The problem at this site is one of mixed chemistry. A binder has to cover a greasy patch while also satisfying acidic side chains and a stretch of loop whose backbone is open to hydrogen bonding. Grease alone leaves the polar groups unsatisfied, and charge alone wastes the patch.

The target is an immunity protein of the YezG family from Xanthomonas, possibly one domain of it. The binder is a nanobody, numbered sequentially along the chain shown rather than by an antibody scheme.

Target sequence: MKSDNEIYNEIASILVDAAPADAEKLKINAEMKHGDDHCKSVYYYENKDGHEDWFIPNGKDINEKIMDLLIDLRRYFRLNNLFKDGSPWVAISMVIDINKSKVYSDFFYE

Starting design: QVQLQESGGGLVQAGGSLRLSCAASGNISRLGTVGWYRQAPGKEREFVAAILWLGSTLYADSVKGRFTISRDNAKNTVYLQMNSLKPEDTAVYYCASFRTGYWGQGTQVTVSS

Structure prediction before any mutation:
């Protein structure tokens, strides 16, 4: 099973490859609810001038690839007892700083 | 906007080694995944190796154990170390950015028996 860091890195690499060429920072907001059968993802970028906009990732099956990785991440949390109060998070926000090669994440519970 | 330039090709005897360089004109972290491809005369271009944005690597089966892809972010360069070269490795080698779709101009590798 992949570690949480491997999963974050794979999500970030997919999104960097799929993002607008002038993007310098990316953000994904992904809502999964409680099951493994739903993932609503919205993607944003910021360019060097501070312009922010949403985007549709360039590539095949990006939403499905991200959903699969987030399911794996939630499984990792479950197996390692990492959930707050034992209940799974229902959403994640990730920020990707392309120039600094840094990834940040926040989890959201009901 | 970021350009790619391959170098390090040449003539080498079978069993020898060669290191290719793919130099980026700017911040290489902006290129996402960088891959090496090769094309022999009369054949289709084929995947060789790739290094993902955060450093994970992928290899074609034909080069696993012989070739190593690496990246030096400070020099904005991706390398392909090619060991145990075979005549079948003879090709023009190209580097490419998955994010931008840009290809370098290519560098010739010729492996003599």
């Amino acid at each position: 099973m992949k570690s949480d860091n491997e999963i974050y890195n794979e999500i970030a690499s997919i999104l960097v490859d799929a993002a607008p060429a002038d993007a310098e920072k990316l953000k994904i907001n992904a809502e999964m609810k409680h099951g493994d059968d739903h993932c609503k993802s919205v993607y944003y970028y910021e360019n060097k001038d501070g312009h922010e906009d949403w985007f549709i990732p360039n590539g095949k099956d990006i939403n499905e690839k991200i959903m699969d990785l987030l399911i794996d991440l939630r499984r990792y949390f479950r197996l390692n007892n990492l959930f707050k109060d034992g209940s799974p998070w229902v959403a994640i926000s990730m920020v990707i700083d392309i120039n600094k090669s840094k990834v940040y994440s926040d989890f959201f519970y009901e | 906007q970021v350009q790619l330039q391959e170098s390090g090709g040449g003539l080498v005897q079978a069993g020898g080694s060669l290191r290719l360089s793919c130099a980026a004109s700017g911040n290489i972290s902006r290129l996402g995944t960088v891959g090496w491809y090769r094309q022999a005369p009369g054949k289709e271009r084929e995947f060789v190796a790739a290094i993902l944005w955060l450093g994970s690597t992928l290899y074609a089966d034909s080069v696993k154990g012989r070739f190593t892809i690496s990246r030096d972010n400070a020099k904005n360069t991706v390398y392909l170390q090619m060991n145990s070269l075979k005549p079948e490795d003879t090709a023009v080698y190209y580097c490419a950015s998955f994010r931008t779709g840009y290809w370098g101009q290519g560098t010739q590798v010729t492996v003599s028996s």

On the target, the greasy part includes A12, V16, I96, I98 and V103. The acids are D17, D97 and E24, and the loop runs from A19 to A23. On the binder, W53 in CDR2 covers much of the patch, flanked by L52 and L54. In CDR1, R30 reaches E24 and the loop, while T33 meets D17. In CDR3, R99 also reaches the loop.

Everything here, structures and rankings alike, is computed, and only experiments could confirm it. Each round edits the best design so far, which I call the reference.

## Round 1: N27S and R30D

Two CDR1 edits, N27S and R30D, go onto the starting design, and the pair ranks worse. The reference stays. Its R30 forms a salt bridge with the target's E24 and hydrogen bonds to N99 and to the backbone of A21 and A23. N27 only grazes N99. Neither new side chain is placed reliably. A likely reason is charge: D30 would set a negative group near the negative E24.

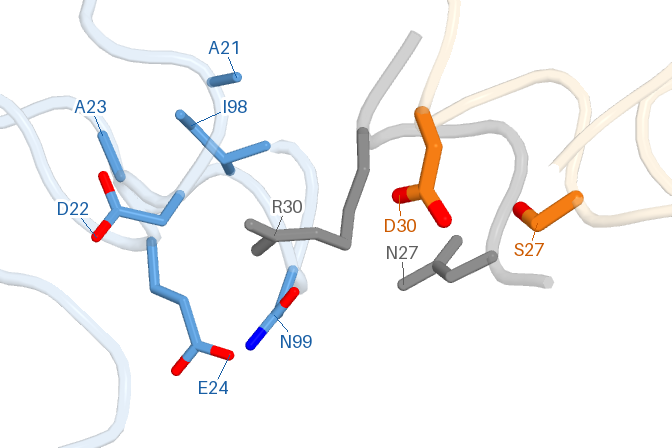
Binder edits R30D and N27S, with old side chains gray, new ones orange, and target residues including A21, A23, E24 and N99 blue. These views use one predicted model apiece and draw its polar contacts as dashes; the text follows the consensus of the predictions, so the two can differ.

## Round 2: N27D and G32N

Next come N27D and G32N, again in CDR1. Together they rank far worse, so they are dropped. G32 has no side chain and sits lightly against the target's V16 and D17. Asparagine adds bulk there, which may crowd the contact, though N27D could share the blame. The model offers no trustworthy position for either replacement.

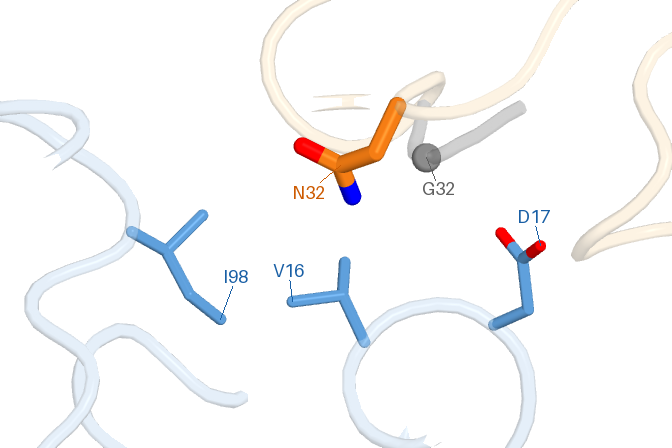
Binder edit G32N near the target's V16, D17 and I98.

## Round 3: N27S and L52F

N27S returns, now with L52F in CDR2. The pair is expected to reduce affinity, and the reference holds. L52 packs against the target's S13, a small residue. Phenylalanine is also greasy but larger, so size is the more plausible difficulty. The contacts cannot separate its effect from that of N27S.

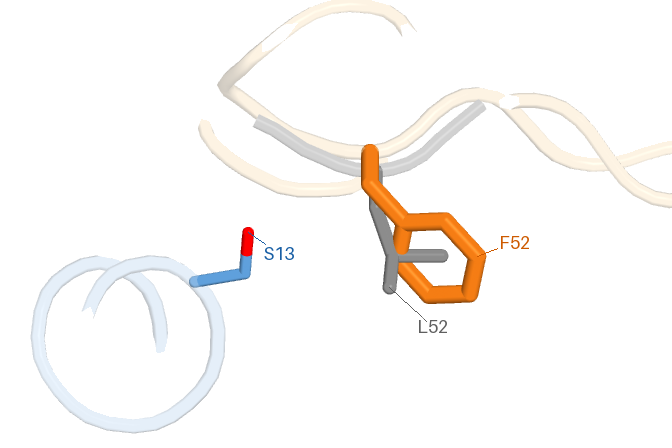
Binder edit L52F beside the target's S13.

## Round 4: S29W and T33H

This round enlarges two CDR1 residues, S29W and T33H. It ranks far worse, and neither edit is kept. In the reference, the S29 side chain hydrogen-bonds to the backbone of the target's I98. T33 bonds to D17 through both its backbone and its side chain. Both replacements are much bulkier, and probably do not fit the space the small residues occupy.

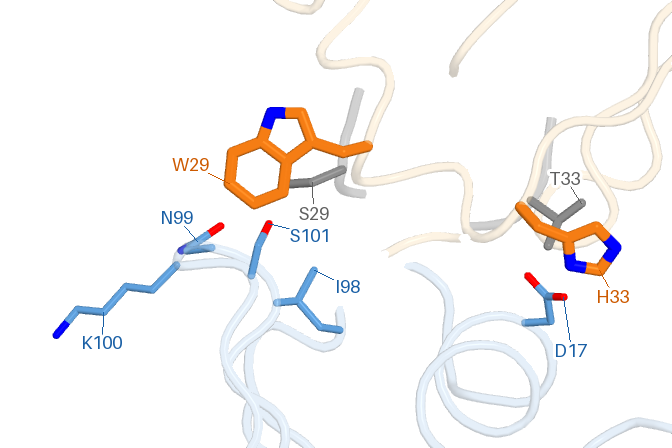
Binder edits S29W and T33H, with target residues D17, I98, N99, K100 and S101.

## Round 5: G32N and L54Y

G32N comes back, paired with L54Y in CDR2. The combination is predicted to be strongly damaging, and the reference is unchanged. L54 packs on the target's N9 and S101, while G32 lies close to V16 and D17. Both edits add size at the interface, so crowding is again a fair inference, with no way to say which matters more.

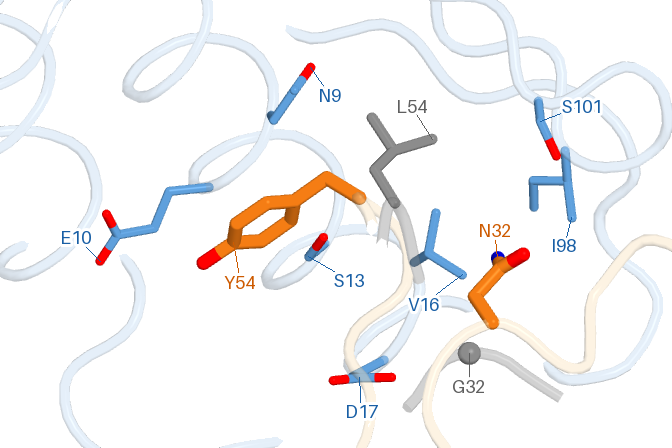
Binder edits L54Y and G32N laid onto the earlier pose, near the target's N9, S13, V16, D17 and S101.

## Round 6: N27S and T33N

Here N27S joins T33N. The result ranks far worse, and we keep the reference. T33 makes its two kinds of hydrogen bond to the target's D17, and N33 has no dependable placement. Asparagine is polar too, so a simple loss of polarity doesn't account for the drop. The contacts leave the cause open.

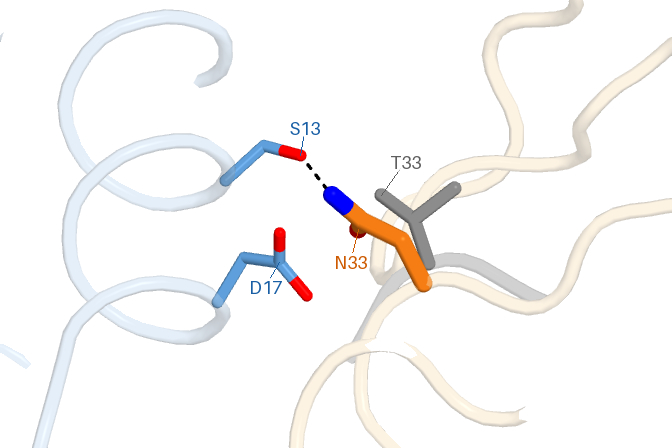
Binder edit T33N near the target's S13 and D17.

## Round 7: S29L and W53N

S29L in CDR1 is combined with W53N in CDR2. Affinity is expected to fall sharply, and both edits are set aside. W53 is the broadest contact in the reference, packing on the target's A12, S13, V16, I96, D97, I98 and S101. Asparagine is small and polar, and likely cannot cover that greasy surface. What S29L does by itself remains hidden.

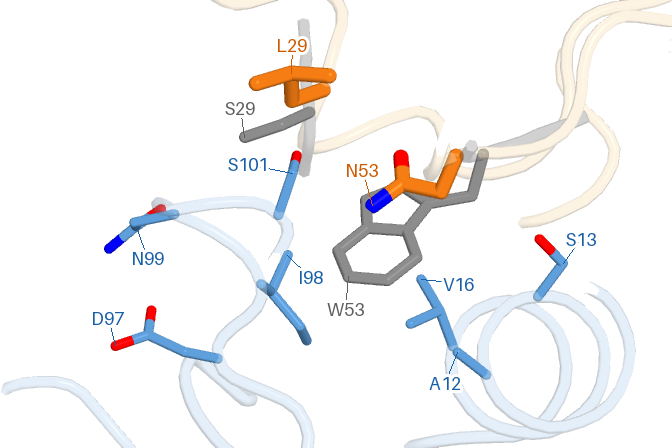
Binder edits W53N and S29L, with target residues including A12, V16, D97, I98 and S101.

## Round 8: T33V and R99L

T33V and R99L replace two polar residues with greasy ones. The pair ranks worse, so the reference survives. T33 bonds to the target's D17. The R99 side chain bonds to the backbone of V16, P20, A21 and A23, and packs on V16, D17 and A21. Neither valine nor leucine has a side chain that can hydrogen-bond, which plausibly costs the design here.

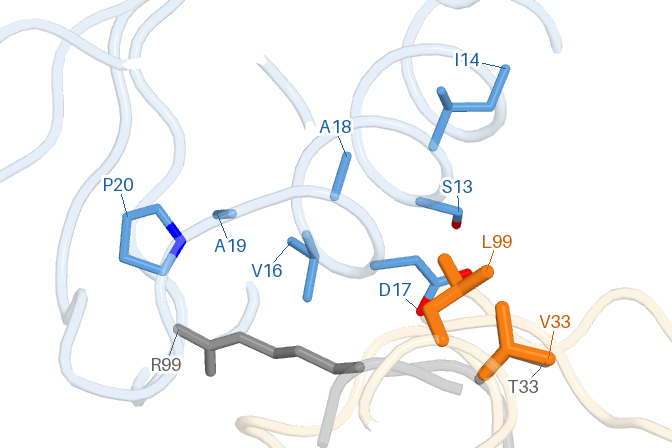
Binder edits R99L and T33V laid onto the earlier pose, near the target's V16, D17, A19 and P20.

## Round 9: R30G and R99Y

Both arginines change at once, R30G in CDR1 and R99Y in CDR3. This ranks worse and goes no further. The reference uses these two residues to bond along the target's A19 to A23 loop, and R30 also pairs with E24. Glycine brings no side chain and tyrosine no positive charge, so weaker pairing with this acidic, polar edge seems likely.

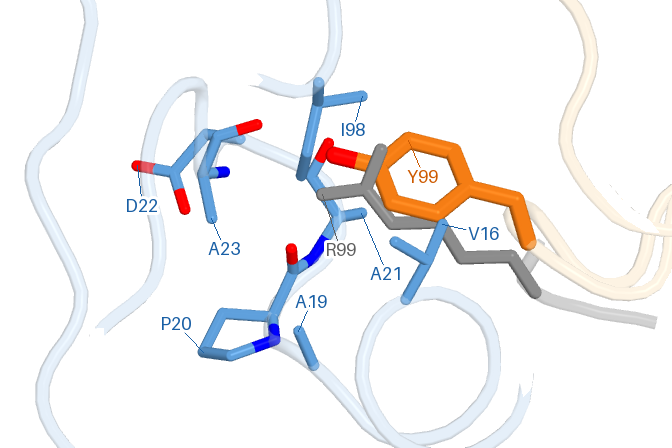
Binder edit R99Y laid onto the earlier pose, near the target's V16, P20, A21 and A23.

## Round 10: S29L and R30N

S29L appears again, this time with R30N. The pair ranks level with the reference and is not carried forward. Now the model does place the new residues. L29 lies lightly against the target's V16, I98, N99 and S101. N30 keeps the bond to N99 but gives up E24 and the loop backbone. Meanwhile W53 gains a hydrogen bond to the backbone of I98 and packing on V103. Those gains may offset the losses.

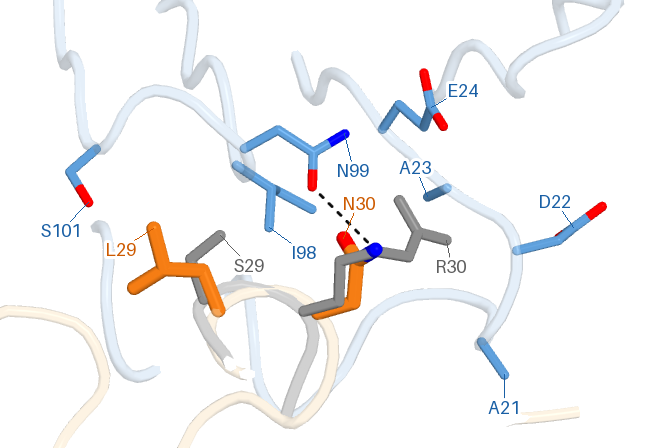
Binder edits R30N and S29L, with target residues A21, A23, E24, I98, N99 and S101.

## Round 11: S29L and F98K

S29L now meets F98K in CDR3. The pair ranks better, and both edits enter the reference. L29 packs on the target's S101 in place of the old S29 bond to the I98 backbone. F98 had only a slight contact with D17, whereas K98 packs against it. A positive side chain beside an acid is a sensible match. W53 again gains its bond to the I98 backbone and packing on V103, so credit belongs to the pair.

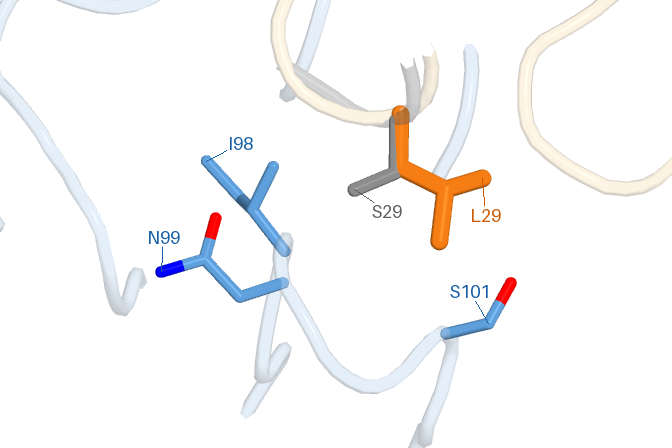
Binder edit S29L near the target's I98, N99 and S101.

## Round 12: W53Y and L54S

Both edits fall in CDR2, W53Y and L54S. Together they are predicted to be advantageous, and they become part of the reference. Y53 still packs on the target's A12, S13, V16, I98 and S101, and its side chain bonds to the backbone of D97 and I98. It gives up packing on I96 and V103. S54 keeps contact with N9 and bonds to S13 through both backbone and side chain. L29 loses its packing on S101. The new polar pairing with S13 may help, but neither edit is tested alone.

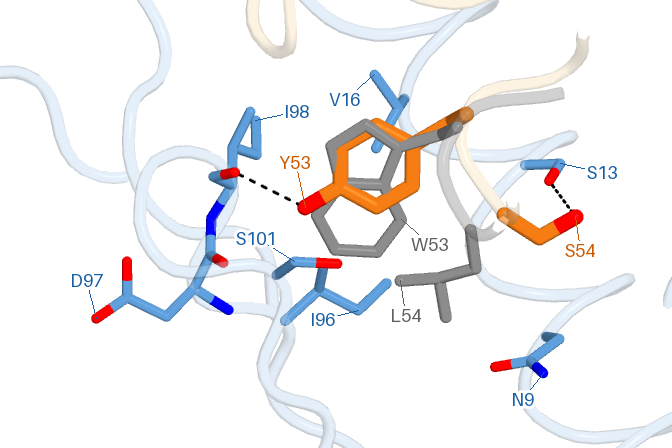
Binder edits W53Y and L54S, with target residues N9, S13, V16, I96, D97 and I98.

## Round 13: L52N and Y53L

On the updated reference, L52N and Y53L go in side by side. They rank far worse, and are discarded. L52 packs on the target's S13, while Y53 combines broad packing with bonds to the backbone of D97 and I98. Leucine at 53 is greasy, but it has neither an aromatic ring nor a polar group, so it probably replaces only part of that role.

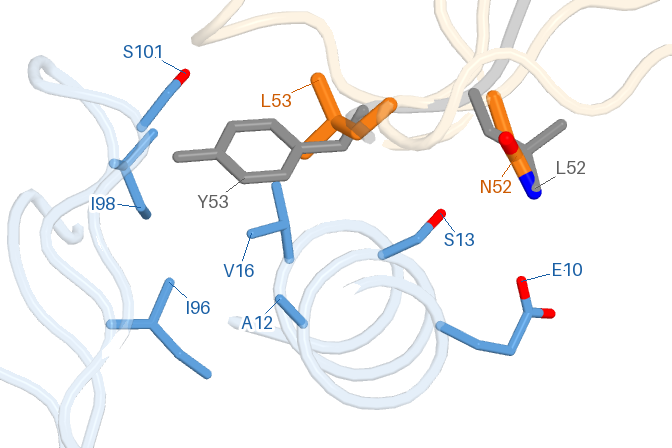
Binder edits Y53L and L52N, with target residues including A12, S13, V16, I96 and I98.

## Round 14: N27G and R99W

N27G is matched with R99W. The expected loss of affinity is large, and the reference stands. By now the side chain of N27 hydrogen-bonds to the target's N99, and R99 still spans V16, D17 and the loop. Tryptophan is large but carries no positive charge, so it is a poor stand-in for arginine near D17. Losing N27 may add to the harm.

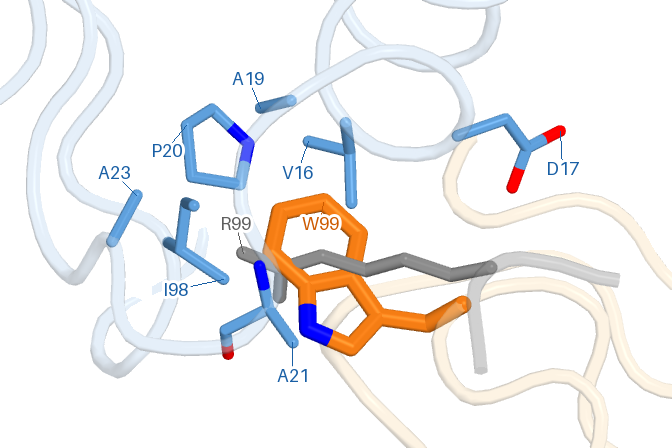
Binder edit R99W laid onto the earlier pose, near the target's V16, D17, P20, A21 and A23.

## Round 15: T33S and Y53K

T33S is a gentle edit, and Y53K is a drastic one. As a pair they rank far worse, leaving the reference alone. Serine keeps the hydroxyl that threonine has beside the target's D17. Lysine, by contrast, puts a charge where an aromatic ring packs against A12, V16 and I98, and that mismatch is the likelier problem.

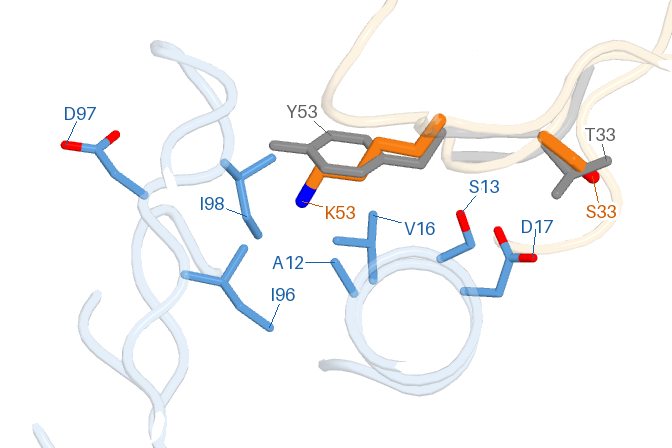
Binder edits Y53K and T33S laid onto the earlier pose, near the target's A12, V16, D17, D97 and I98.

## Round 16: N27G and R30L

N27G returns beside R30L. This is predicted to be severely damaging, so neither is adopted. R30 holds the salt bridge to the target's E24 and bonds to N99 and the loop backbone, while N27 also bonds to N99. Glycine has no side chain to make that N99 bond, which may contribute. How much R30L matters cannot be read from this pair.

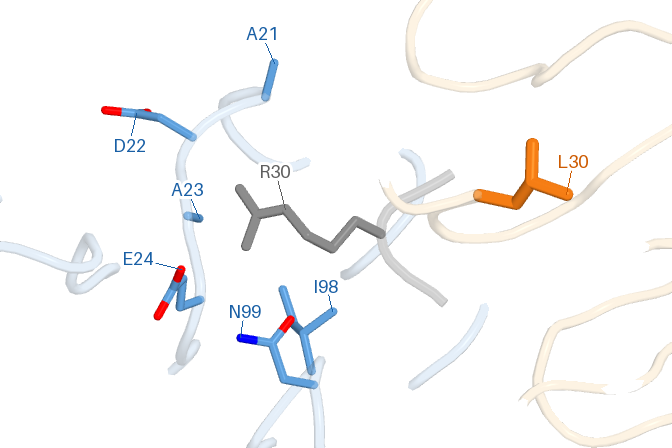
Binder edit R30L laid onto the earlier pose, near the target's A21, A23, E24, I98 and N99.

## Round 17: L29F and R99G

L29F accompanies R99G. The design ranks far worse, and the reference remains. L29 makes only light contact with the target's V16, I98, N99 and S101, but R99 is a major anchor on V16, D17 and the loop. Glycine removes that entire side chain, and this is probably the heavier loss.

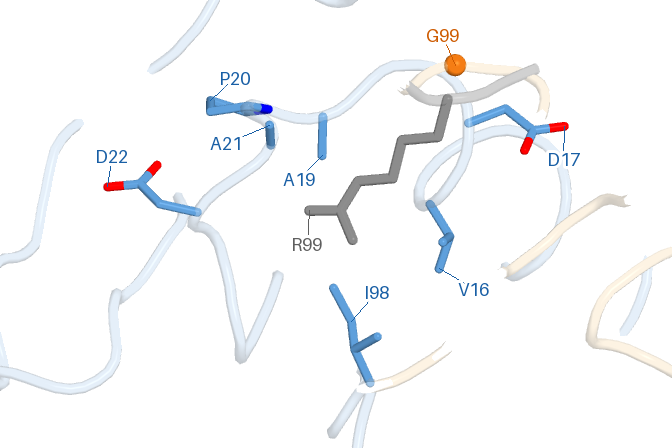
Binder edit R99G laid onto the earlier pose, near the target's V16, D17, P20 and A21.

## Round 18: R30L and Y53W

R30L gets another trial, now with Y53W. This time the pair ranks better and is carried forward. L30 trades the salt bridge and hydrogen bonds for packing on the target's E24, I98 and N99. W53 regains packing on I96 and V103 and keeps a bond to the I98 backbone, though not the one to D97. The larger aromatic surface plausibly helps, but the two edits are not separated.

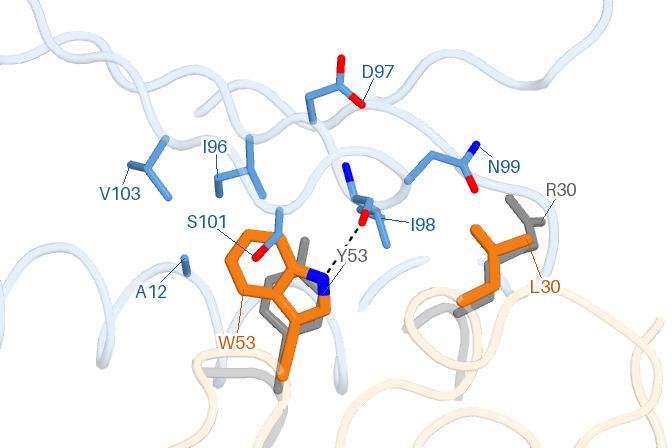
Binder edits Y53W and R30L, with target residues I96, I98, N99, S101 and V103.

## Where the design ends up

That last design is the overall best, and it ranks far better than the start. It differs from the start at four positions: S29L, R30L, L54S and F98K. Position 53 has gone from tryptophan to tyrosine and back.

Final design: QVQLQESGGGLVQAGGSLRLSCAASGNILLLGTVGWYRQAPGKEREFVAAILWSGSTLYADSVKGRFTISRDNAKNTVYLQMNSLKPEDTAVYYCASKRTGYWGQGTQVTVSS

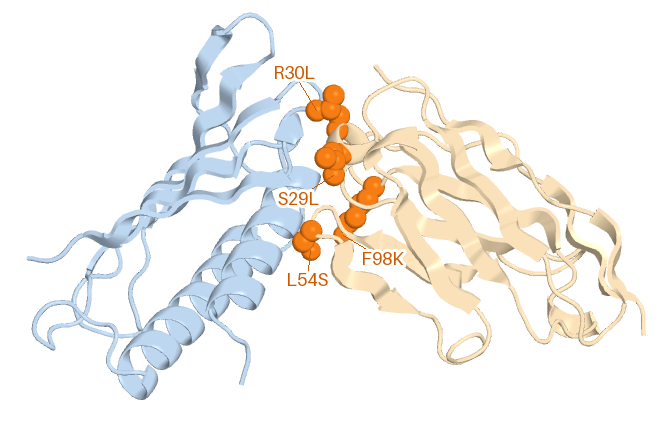
The whole final complex, target pale blue and binder pale orange, with the side chains that differ from the start as orange spheres.

## What this target wants from a binder

The predictions favor a large aromatic residue at 53, over the target's A12, V16 and I98. Tryptophan and tyrosine both appear in improved designs, while asparagine, leucine and lysine appear only in losing pairs. Beside it, leucine at 52 is the safest choice, since phenylalanine and asparagine both coincide with losses. At 54, small, polar serine suits S13 and N9, and bulky tyrosine is best avoided.

They also favor keeping arginine at 99, where it reaches the loop backbone and lies against D17. Leucine, tyrosine, tryptophan and glycine all accompany losses there. Threonine at 33 deserves similar care, though every substitute came with a second edit. Lysine at 98 adds a positive charge near D17, and its improvement is shared with S29L.

Position 30 teaches caution. Aspartate looks poor near E24, yet arginine is not essential: leucine fails alongside N27G and succeeds alongside Y53W. Leucine at 29 is tolerated in good company, while tryptophan and phenylalanine there appear only in losing pairs. Keep asparagine at 27 and glycine at 32 as the cautious default, because every change to them sits in a losing pair, though none is tested alone.

In short, the predictions favor aromatic cover over the greasy patch, positive charge near D17, and small residues where space looks tight.